The binder covers a surface of a Cytophagales 3-hydroxyacyl-ACP dehydratase made up of helical segments, neighbouring strands and loops, including the start of the chain. Every structure here is predicted, and every verdict on binding is computed from those models rather than measured.

Target sequence: MLRNKFYDAVPVMKDGEITATVTFQKDHPVFAGHFPGNPVVPGVCMIQIVRELLEDSLNMQLQLRTGDNIKFLNVINPIDTPAVVASIHTVVTDDGVEVQATFSQATVSYFKFKGSFVKL

Starting binder: GEEEIEEIYEALIELSQNSKNSKVKEYAREALELFEEYSRSSRSESSLKALYFLLFLRSSPAFSSDADNSEDIAELYNLNILVFERYYN

This is the structural model for those sequences.
Amino acid sequence: MLRNKFYDAVPVMKDGEITATVTFQKDHPVFAGHFPGNPVVPGVCMIQIVRELLEDSLNMQLQLRTGDNIKFLNVINPIDTPAVVASIHTVVTDDGVEVQATFSQATVSYFKFKGSFVKL
Amino acid sequence: GEEEIEEIYEALIELSQNSKNSKVKEYAREALELFEEYSRSSRSESSLKALYFLLFLRSSPAFSSDADNSEDIAELYNLNILVFERYYN
Repeated sequence: MLRNKFYDAVPVMKDGEITATVTFQKDHPVFAGHFPGNPVVPGVCMIQIVRELLEDSLNMQLQLRTGDNIKFLNVINPIDTPAVVASIHTVVTDDGVEVQATFSQATVSYFKFKGSFVKL
Repeated sequence: GEEEIEEIYEALIELSQNSKNSKVKEYAREALELFEEYSRSSRSESSLKALYFLLFLRSSPAFSSDADNSEDIAELYNLNILVFERYYN
């Protein structure tokens, strides 16, 4: 669980869309090594944030089944970009959820993800 | 523990040999080289954390693609987040 250690967020769900302001904890130990003098939010952490926001909003336990399209459009340095807006569109299926997610701030898009999760 | 290390190693071998995604194969091959370097070292907990940290750092290029094999991307993610949760979080 990265929430409350790597980032903070309060997701709100409406009509199959989850929205949250994701605020990164810039002092997290991973940033000392990723990268020294130039902290960068790891791509795998962005996918995990999507999973955690889904799990909380849907009251499910999930595992990533497919990463169908993943784009890291702009680097997130948590010093320069302390927060992003997550927008997650969901389609609940018999055995899980299909998602399309973006992280953005103002007019800048940082991350786009399309994939599926299986319910555990 | 040592069971998790063996699981990670076996997953990396499978990906290096059988993944249809060339970026995943390249990541897995490079990660195996780092794993072999760890095996030659003291195998201390700090060395293990350094190895997992390097594997975690190298994952980003593999995820930034229109990958043909989306299940291999998911396996790589599941492996990396297991490491992150265990050793960095």

The 89-residue minibinder meets the target mainly through its third and fourth helices. The target's V44 and I47 lie on a helix beneath them, with strand residues L64 to F72 on one side and L2, F6, H28 and V30 on another. Each trial makes replacements in the running best, initially the starting binder, and is compared with it.

## Trial 1

Is predicted binding gained or reduced with S59M and F63M? Neither; it is about unchanged. Both replacements are on helix 3. S59 only grazes the target's V44, and methionine finds no lasting partner. F63 rests against the target's V44, I47, I70 and F72, while M63 keeps only I47. Losing these contacts costs little, which suggests that position 63 does not need a ring. The starting binder remains the running best.

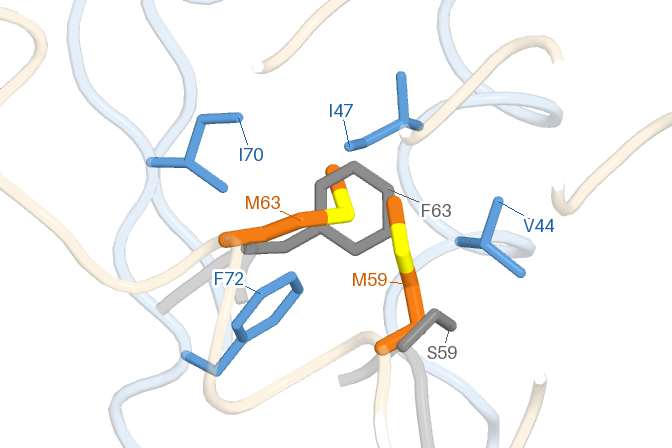
F63M and S59M near the target's V44, I47, I70 and F72, with old side chains gray, new ones orange and target residues blue. The close-ups each come from a single predicted structure, whose polar contacts are dashed; the text follows the consensus of the predictions, so the two can differ.

## Trial 2

Is predicted binding preserved in the F53L and D66E variant? Yes, essentially preserved. On helix 3, F53 lies against the target's G33 and H34, and the smaller leucine reaches only G33. D66 hydrogen-bonds to the target's N69, whereas the longer glutamate merely brushes its D68. Neither lost contact appears essential. The running best stays.

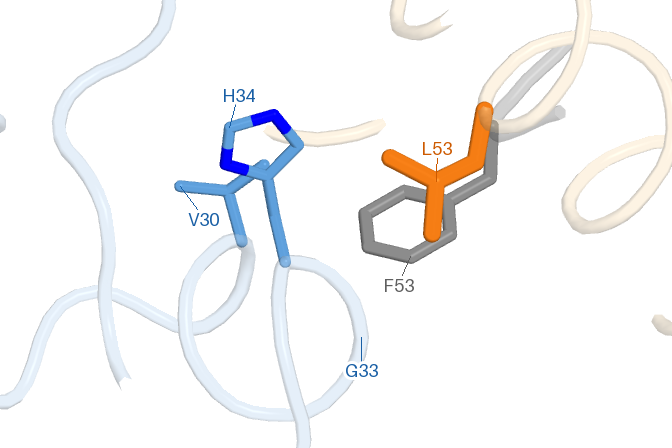
F53L beside the target's V30, G33 and H34.

## Trial 3

Is the modelled binding tighter or looser after I81M and Y88F? Tighter. On helix 4, I81 contacts the target's V44 and Q48, and the longer, more flexible methionine adds L2. Y88 hardly reaches the target's H28, while phenylalanine, without the hydroxyl, settles against V30. The binder's A74 loses touch with the target's T66. Both replacements add nonpolar contact, so either could account for the gain, and both are carried forward.

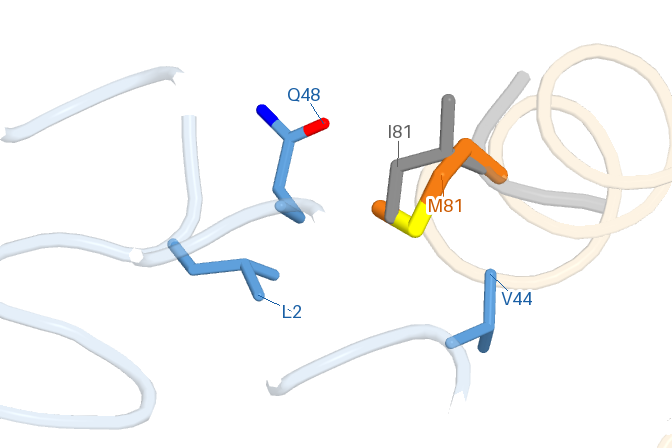
I81M among the target's L2, V44 and Q48.

## Trial 4

Is the L57K and A67P variant's predicted binding stronger or weaker? Weaker. Lysine still lies against the target's F35, as L57 does, but brings a charge to a nonpolar contact. A67 has no steady partner, while proline touches the target's D68 and may strain helix 3. Farther away, the binder's F84 loses the target's F6, and its N89 loses hydrogen bonds to the target's M1 and H28, hinting at a shifted fit. Neither replacement is kept.

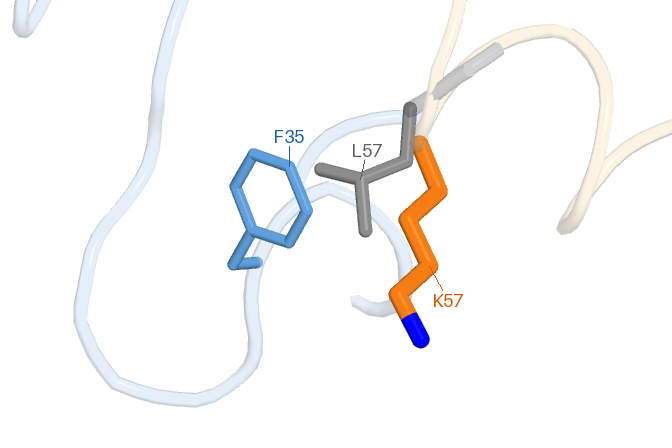
L57K next to the target's F35.

## Trial 5

Would the F84S variant be expected to bind more weakly than the running best, or more strongly? More weakly, most likely. F84, on helix 4, nestles among the target's L2, F6, H28, V30 and C45. With serine, no reliable bound arrangement emerges. A small polar side chain cannot fill this largely hydrophobic pocket, so the ring probably serves as an anchor. F84 stays.

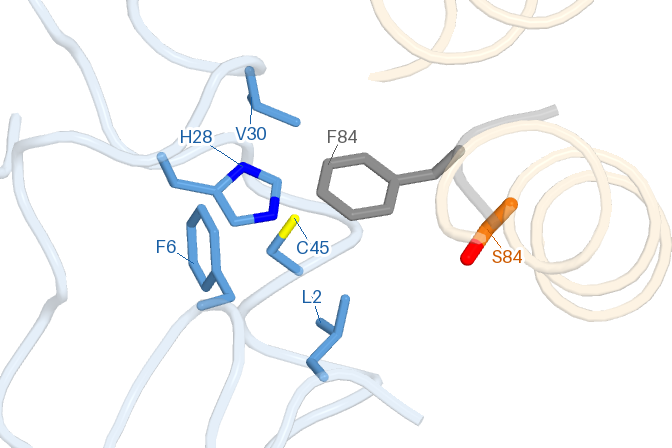
F84S amid the target's L2, F6, H28, V30 and C45.

## Trial 6

Is predicted binding gained or reduced with N89L? Reduced. The binder's last residue, N89, hydrogen-bonds to the target's H28 and M1 backbone and leans on K5. Leucine is similar in size, but its side chain makes no hydrogen bonds, and the variant cannot be placed with confidence. The amide seems to fasten this end of the binder, and N89 is retained.

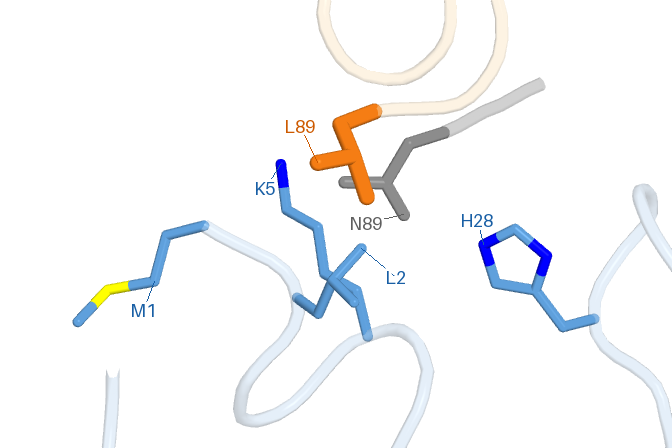
N89L near the target's M1, L2, K5 and H28.

## Trial 7

Is predicted binding preserved in the S60Y and F88G variant? No, it is reduced. S60, on helix 3, sits just within reach of the target's G43 and F72, where tyrosine may be too bulky. Glycine at 88 removes the ring that covers the target's V30 and tends to loosen a helix. The modelled complex is uncertain, and either replacement could be responsible. Both are dropped.

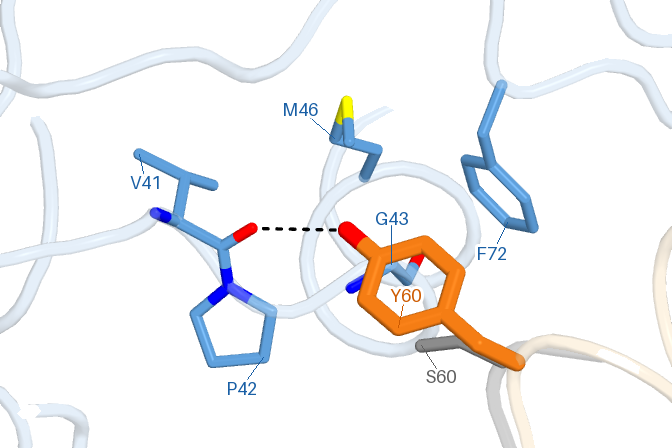
S60Y beside the target's V41, P42, G43, M46 and F72.

## Trial 8

Is the modelled binding tighter or looser after S42D? Tighter. Position 42 lies in a binder loop, and neither serine nor aspartate makes steady contact with the target, so the contacts do not explain the gain. An effect on the loop's shape or the binder's overall charge is possible. S42D joins the running best.

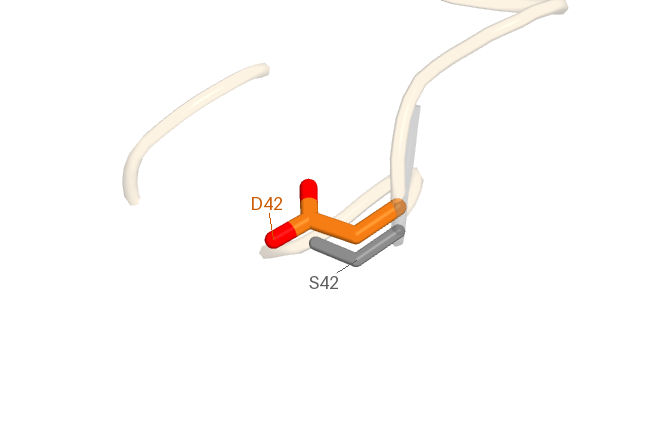
S42D, with no target residue close enough to be drawn.

## Trial 9

Is the Y77F and M81Q variant's predicted binding stronger or weaker? Much weaker. In the middle of helix 4, Y77 lies across the target's V44, I47, Q48 and L64 and hydrogen-bonds to Q48 and R51. Phenylalanine lacks the hydroxyl for such bonds, and glutamine puts a polar amide where M81 meets the target's L2, V44 and Q48. No dependable complex results. Both replacements plausibly disturb the centre of the interface, though their shares cannot be separated. The running best is unchanged.

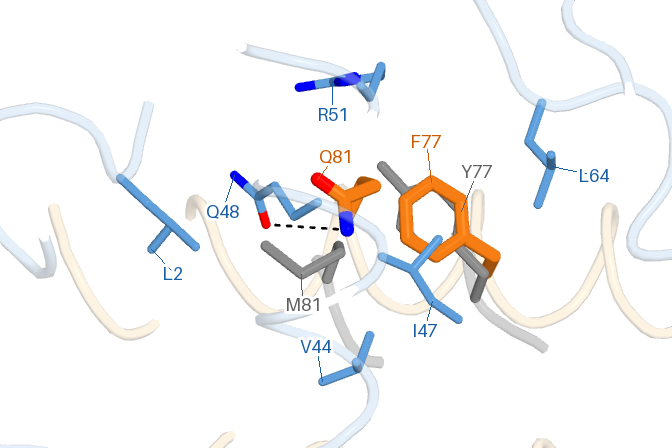
Y77F and M81Q against the target's L2, V44, I47, Q48, R51 and L64.

## Trial 10

Would the F53Y variant be expected to bind more weakly than the running best, or more strongly? More weakly, most likely. F53 now contacts the target's V30, G33 and H34, and tyrosine keeps only G33. In this version of the binder, the added hydroxyl may displace the ring from its seat. The replacement is not carried forward here.

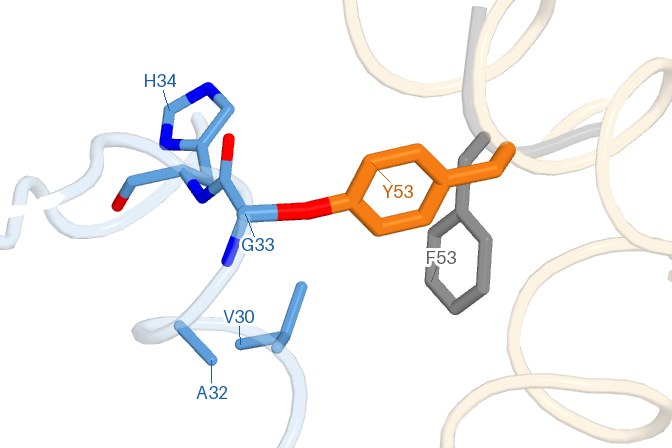
F53Y near the target's V30, A32, G33 and H34, with the old binder laid onto the new pose.

## Trial 11

Is predicted binding gained or reduced with S70Q and E85V? Reduced. The binder's loop residue S70 touches the target's T66 and G67 and hydrogen-bonds to D68; glutamine retains only a backbone-to-backbone bond with G67. On helix 4, E85 hydrogen-bonds to the target's M1 backbone but sits near the like-charged E52. Valine removes that repulsion along with the bond and finds no steady contact. The lost polar contacts may outweigh any relief, and neither replacement is kept.

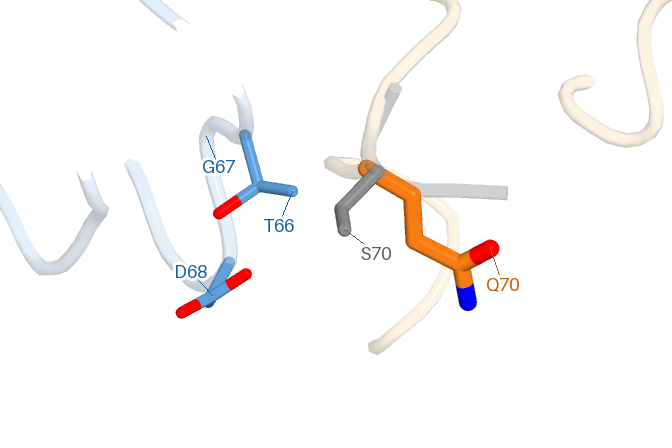
S70Q alongside the target's T66, G67 and D68.

## Trial 12

Is predicted binding preserved in the A74N and N78T variant? No, it is reduced. On helix 4, A74 fits against the target's L64 and R65. Asparagine keeps L64 and gains a hydrogen bond to its backbone, but loses R65. N78 only skims the target's Q63, and threonine has no steady partner. The binder's S70 also loses its packing against the target's G67 and its bond to D68, so the new bond may come at the price of a poorer fit along the strand. Both replacements are set aside.

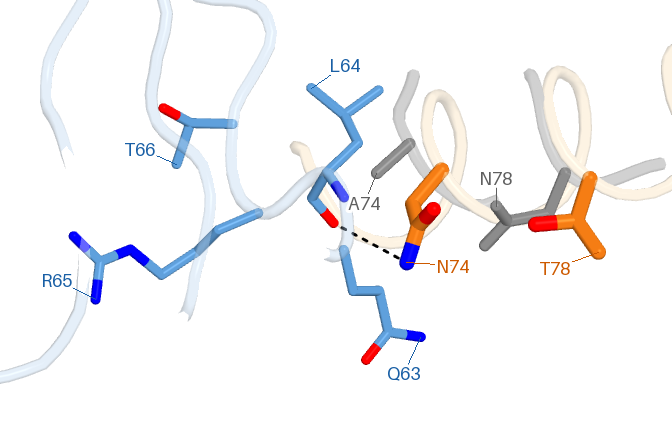
A74N and N78T along the target's Q63, L64, R65 and T66.

## Trial 13

Is the modelled binding tighter or looser after S65M and F88M? Looser. S65, on helix 3, has no steady contact, and methionine just grazes the target's I70. M88 meets the target's H28 and P29 instead of V30. Elsewhere, the binder's F56, A74 and E85 gain contacts, while its L57, F63 and N80 lose the target's F35, I70 and V44, respectively. A flat ring at 88 may seat the binder better, but the scattered changes leave the cause open. The running best stands.

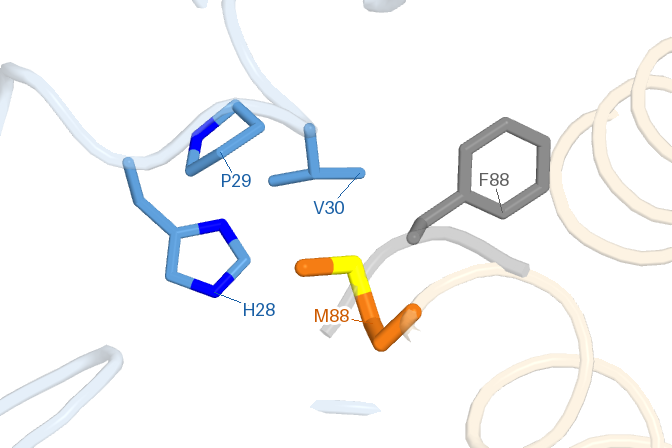
F88M near the target's H28, P29 and V30.

## Trial 14

Is the A67H and A74W variant's predicted binding stronger or weaker? Much weaker. A67 lightly touches the target's D68, and A74 sits close against its L64 and R65. With both alanines enlarged, the binder has no convincing placement. Crowding against the target's strand is a likely reason, especially from tryptophan, although histidine may contribute. Both alanines stay.

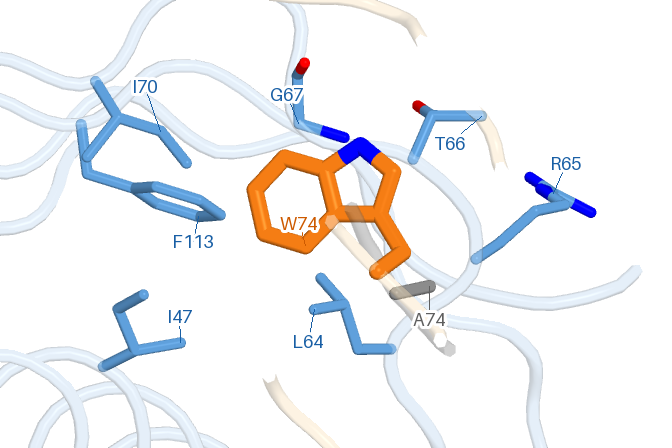
A74W among the target's I47, L64, R65, T66, G67, I70 and F113.

## Trial 15

Would the I73H and E85I variant be expected to bind more weakly than the running best, or more strongly? Far more weakly, most likely. On helix 4, I73 lies against the target's G67, and histidine substitutes a more polar ring. Isoleucine at 85, like valine earlier, cannot make glutamate's side-chain bond to the target's M1 backbone. The complex is too uncertain to show new contacts. Both trials that remove E85 fare poorly, but each includes another replacement. This pair is discarded.

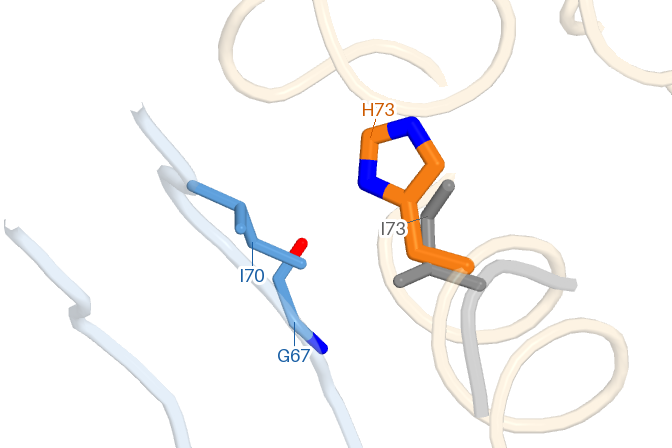
I73H beside the target's G67 and I70.

## Trial 16

Is predicted binding gained or reduced with F56L and F63L? Gained, by a large margin. On helix 3, F56 presses on the target's V44, which leucine only brushes. L63 keeps the target's V44, I47 and F72 but gives up I70. The binder's S64 now reaches the target's F72, and its F88 backbone hydrogen-bonds to the target's H28, while its S70 loses packing on the target's G67 and the bond to D68. The contacts alone do not explain so large a gain; smaller hydrophobic side chains may let the helix settle better. Both replacements are carried forward.

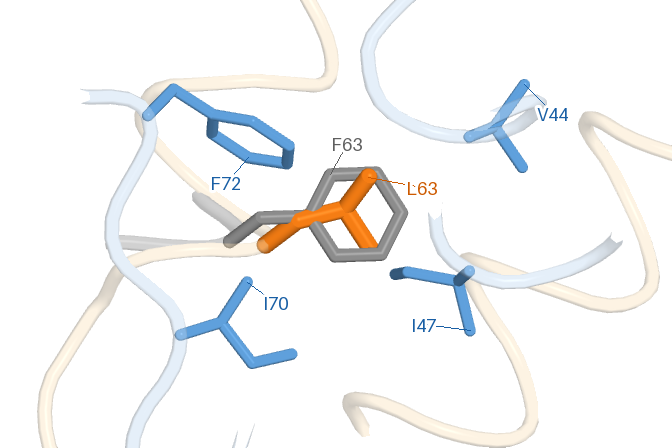
F63L against the target's V44, I47, I70 and F72.

## Trial 17

Is predicted binding preserved in the F53Y and D66A variant? Preserved and improved. F53 here contacts the target's V30, H34 and F35, and tyrosine keeps V30 and H34. D66 no longer has a steady partner, whereas alanine rests on the target's I70 and removes a negative charge near its D68. The contacts that the binder's S64 and F88 gained in the previous trial disappear, as does its S70 contact with the target's T66. Since F53Y alone lowered predicted binding earlier, D66A may supply the gain, but the new leucines could also change how tyrosine fits. Both replacements are kept.

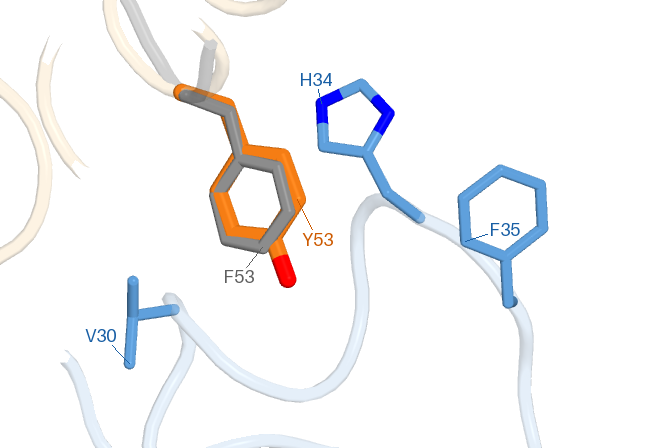
F53Y beside the target's V30, H34 and F35.

## What the target wants

The best design overall carries S42D, F53Y, F56L, F63L, D66A, I81M and Y88F. It is predicted to bind far better than the starting binder, with a confidently modelled interface.

Final binder: GEEEIEEIYEALIELSQNSKNSKVKEYAREALELFEEYSRSDRSESSLKALYYLLLLRSSPALSSAADNSEDIAELYNLNMLVFERYFN

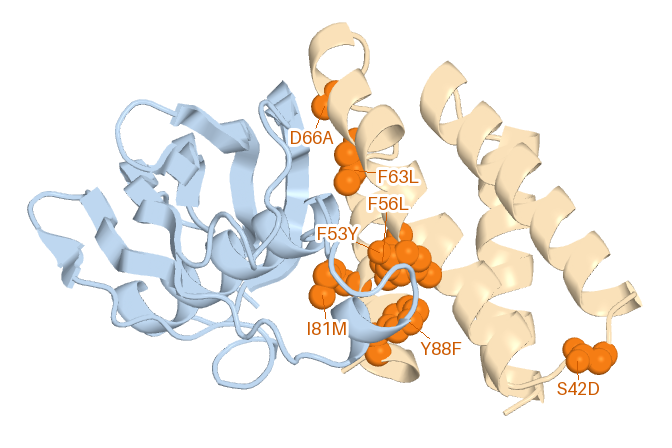
The whole final complex, with the target pale blue, the binder pale orange and side chains that differ from the start as orange spheres.

The predictions favor an interface carried largely by the binder's helix 4 and tail. The clearest preferences, each tested alone, are a large hydrophobic ring at 84 for the pocket formed by the target's L2, F6, H28, V30 and C45, and a hydrogen-bonding asparagine at 89 for the target's M1 and H28. Paired replacements support tyrosine at 77 to pack and bond at the target's Q48, methionine at 81 to span its L2 and V44, and phenylalanine at 88 over its V30. They also favor a small alanine at 74 and glutamate at 85, despite the target's nearby E52.

On helix 3, the models favor modest side chains: leucines at 56 and 63 by the target's V44, serine at 60 by its F72 and alanine at 66 on its I70. Position 53 holds a ring against the target's V30 and H34, with tyrosine's value depending on the accompanying replacements. Aspartate at 42 helps predicted binding without a steady contact.

The predictions argue against shrinking the rings at 84 and 88, removing the hydrogen-bonding groups at 77, 85 and 89, or adding bulk at 60, 67 and 74. They also disfavor polar or charged replacements at 57, 73 and 81. Except at 84 and 89, these warnings come from paired replacements and are less certain for any one position.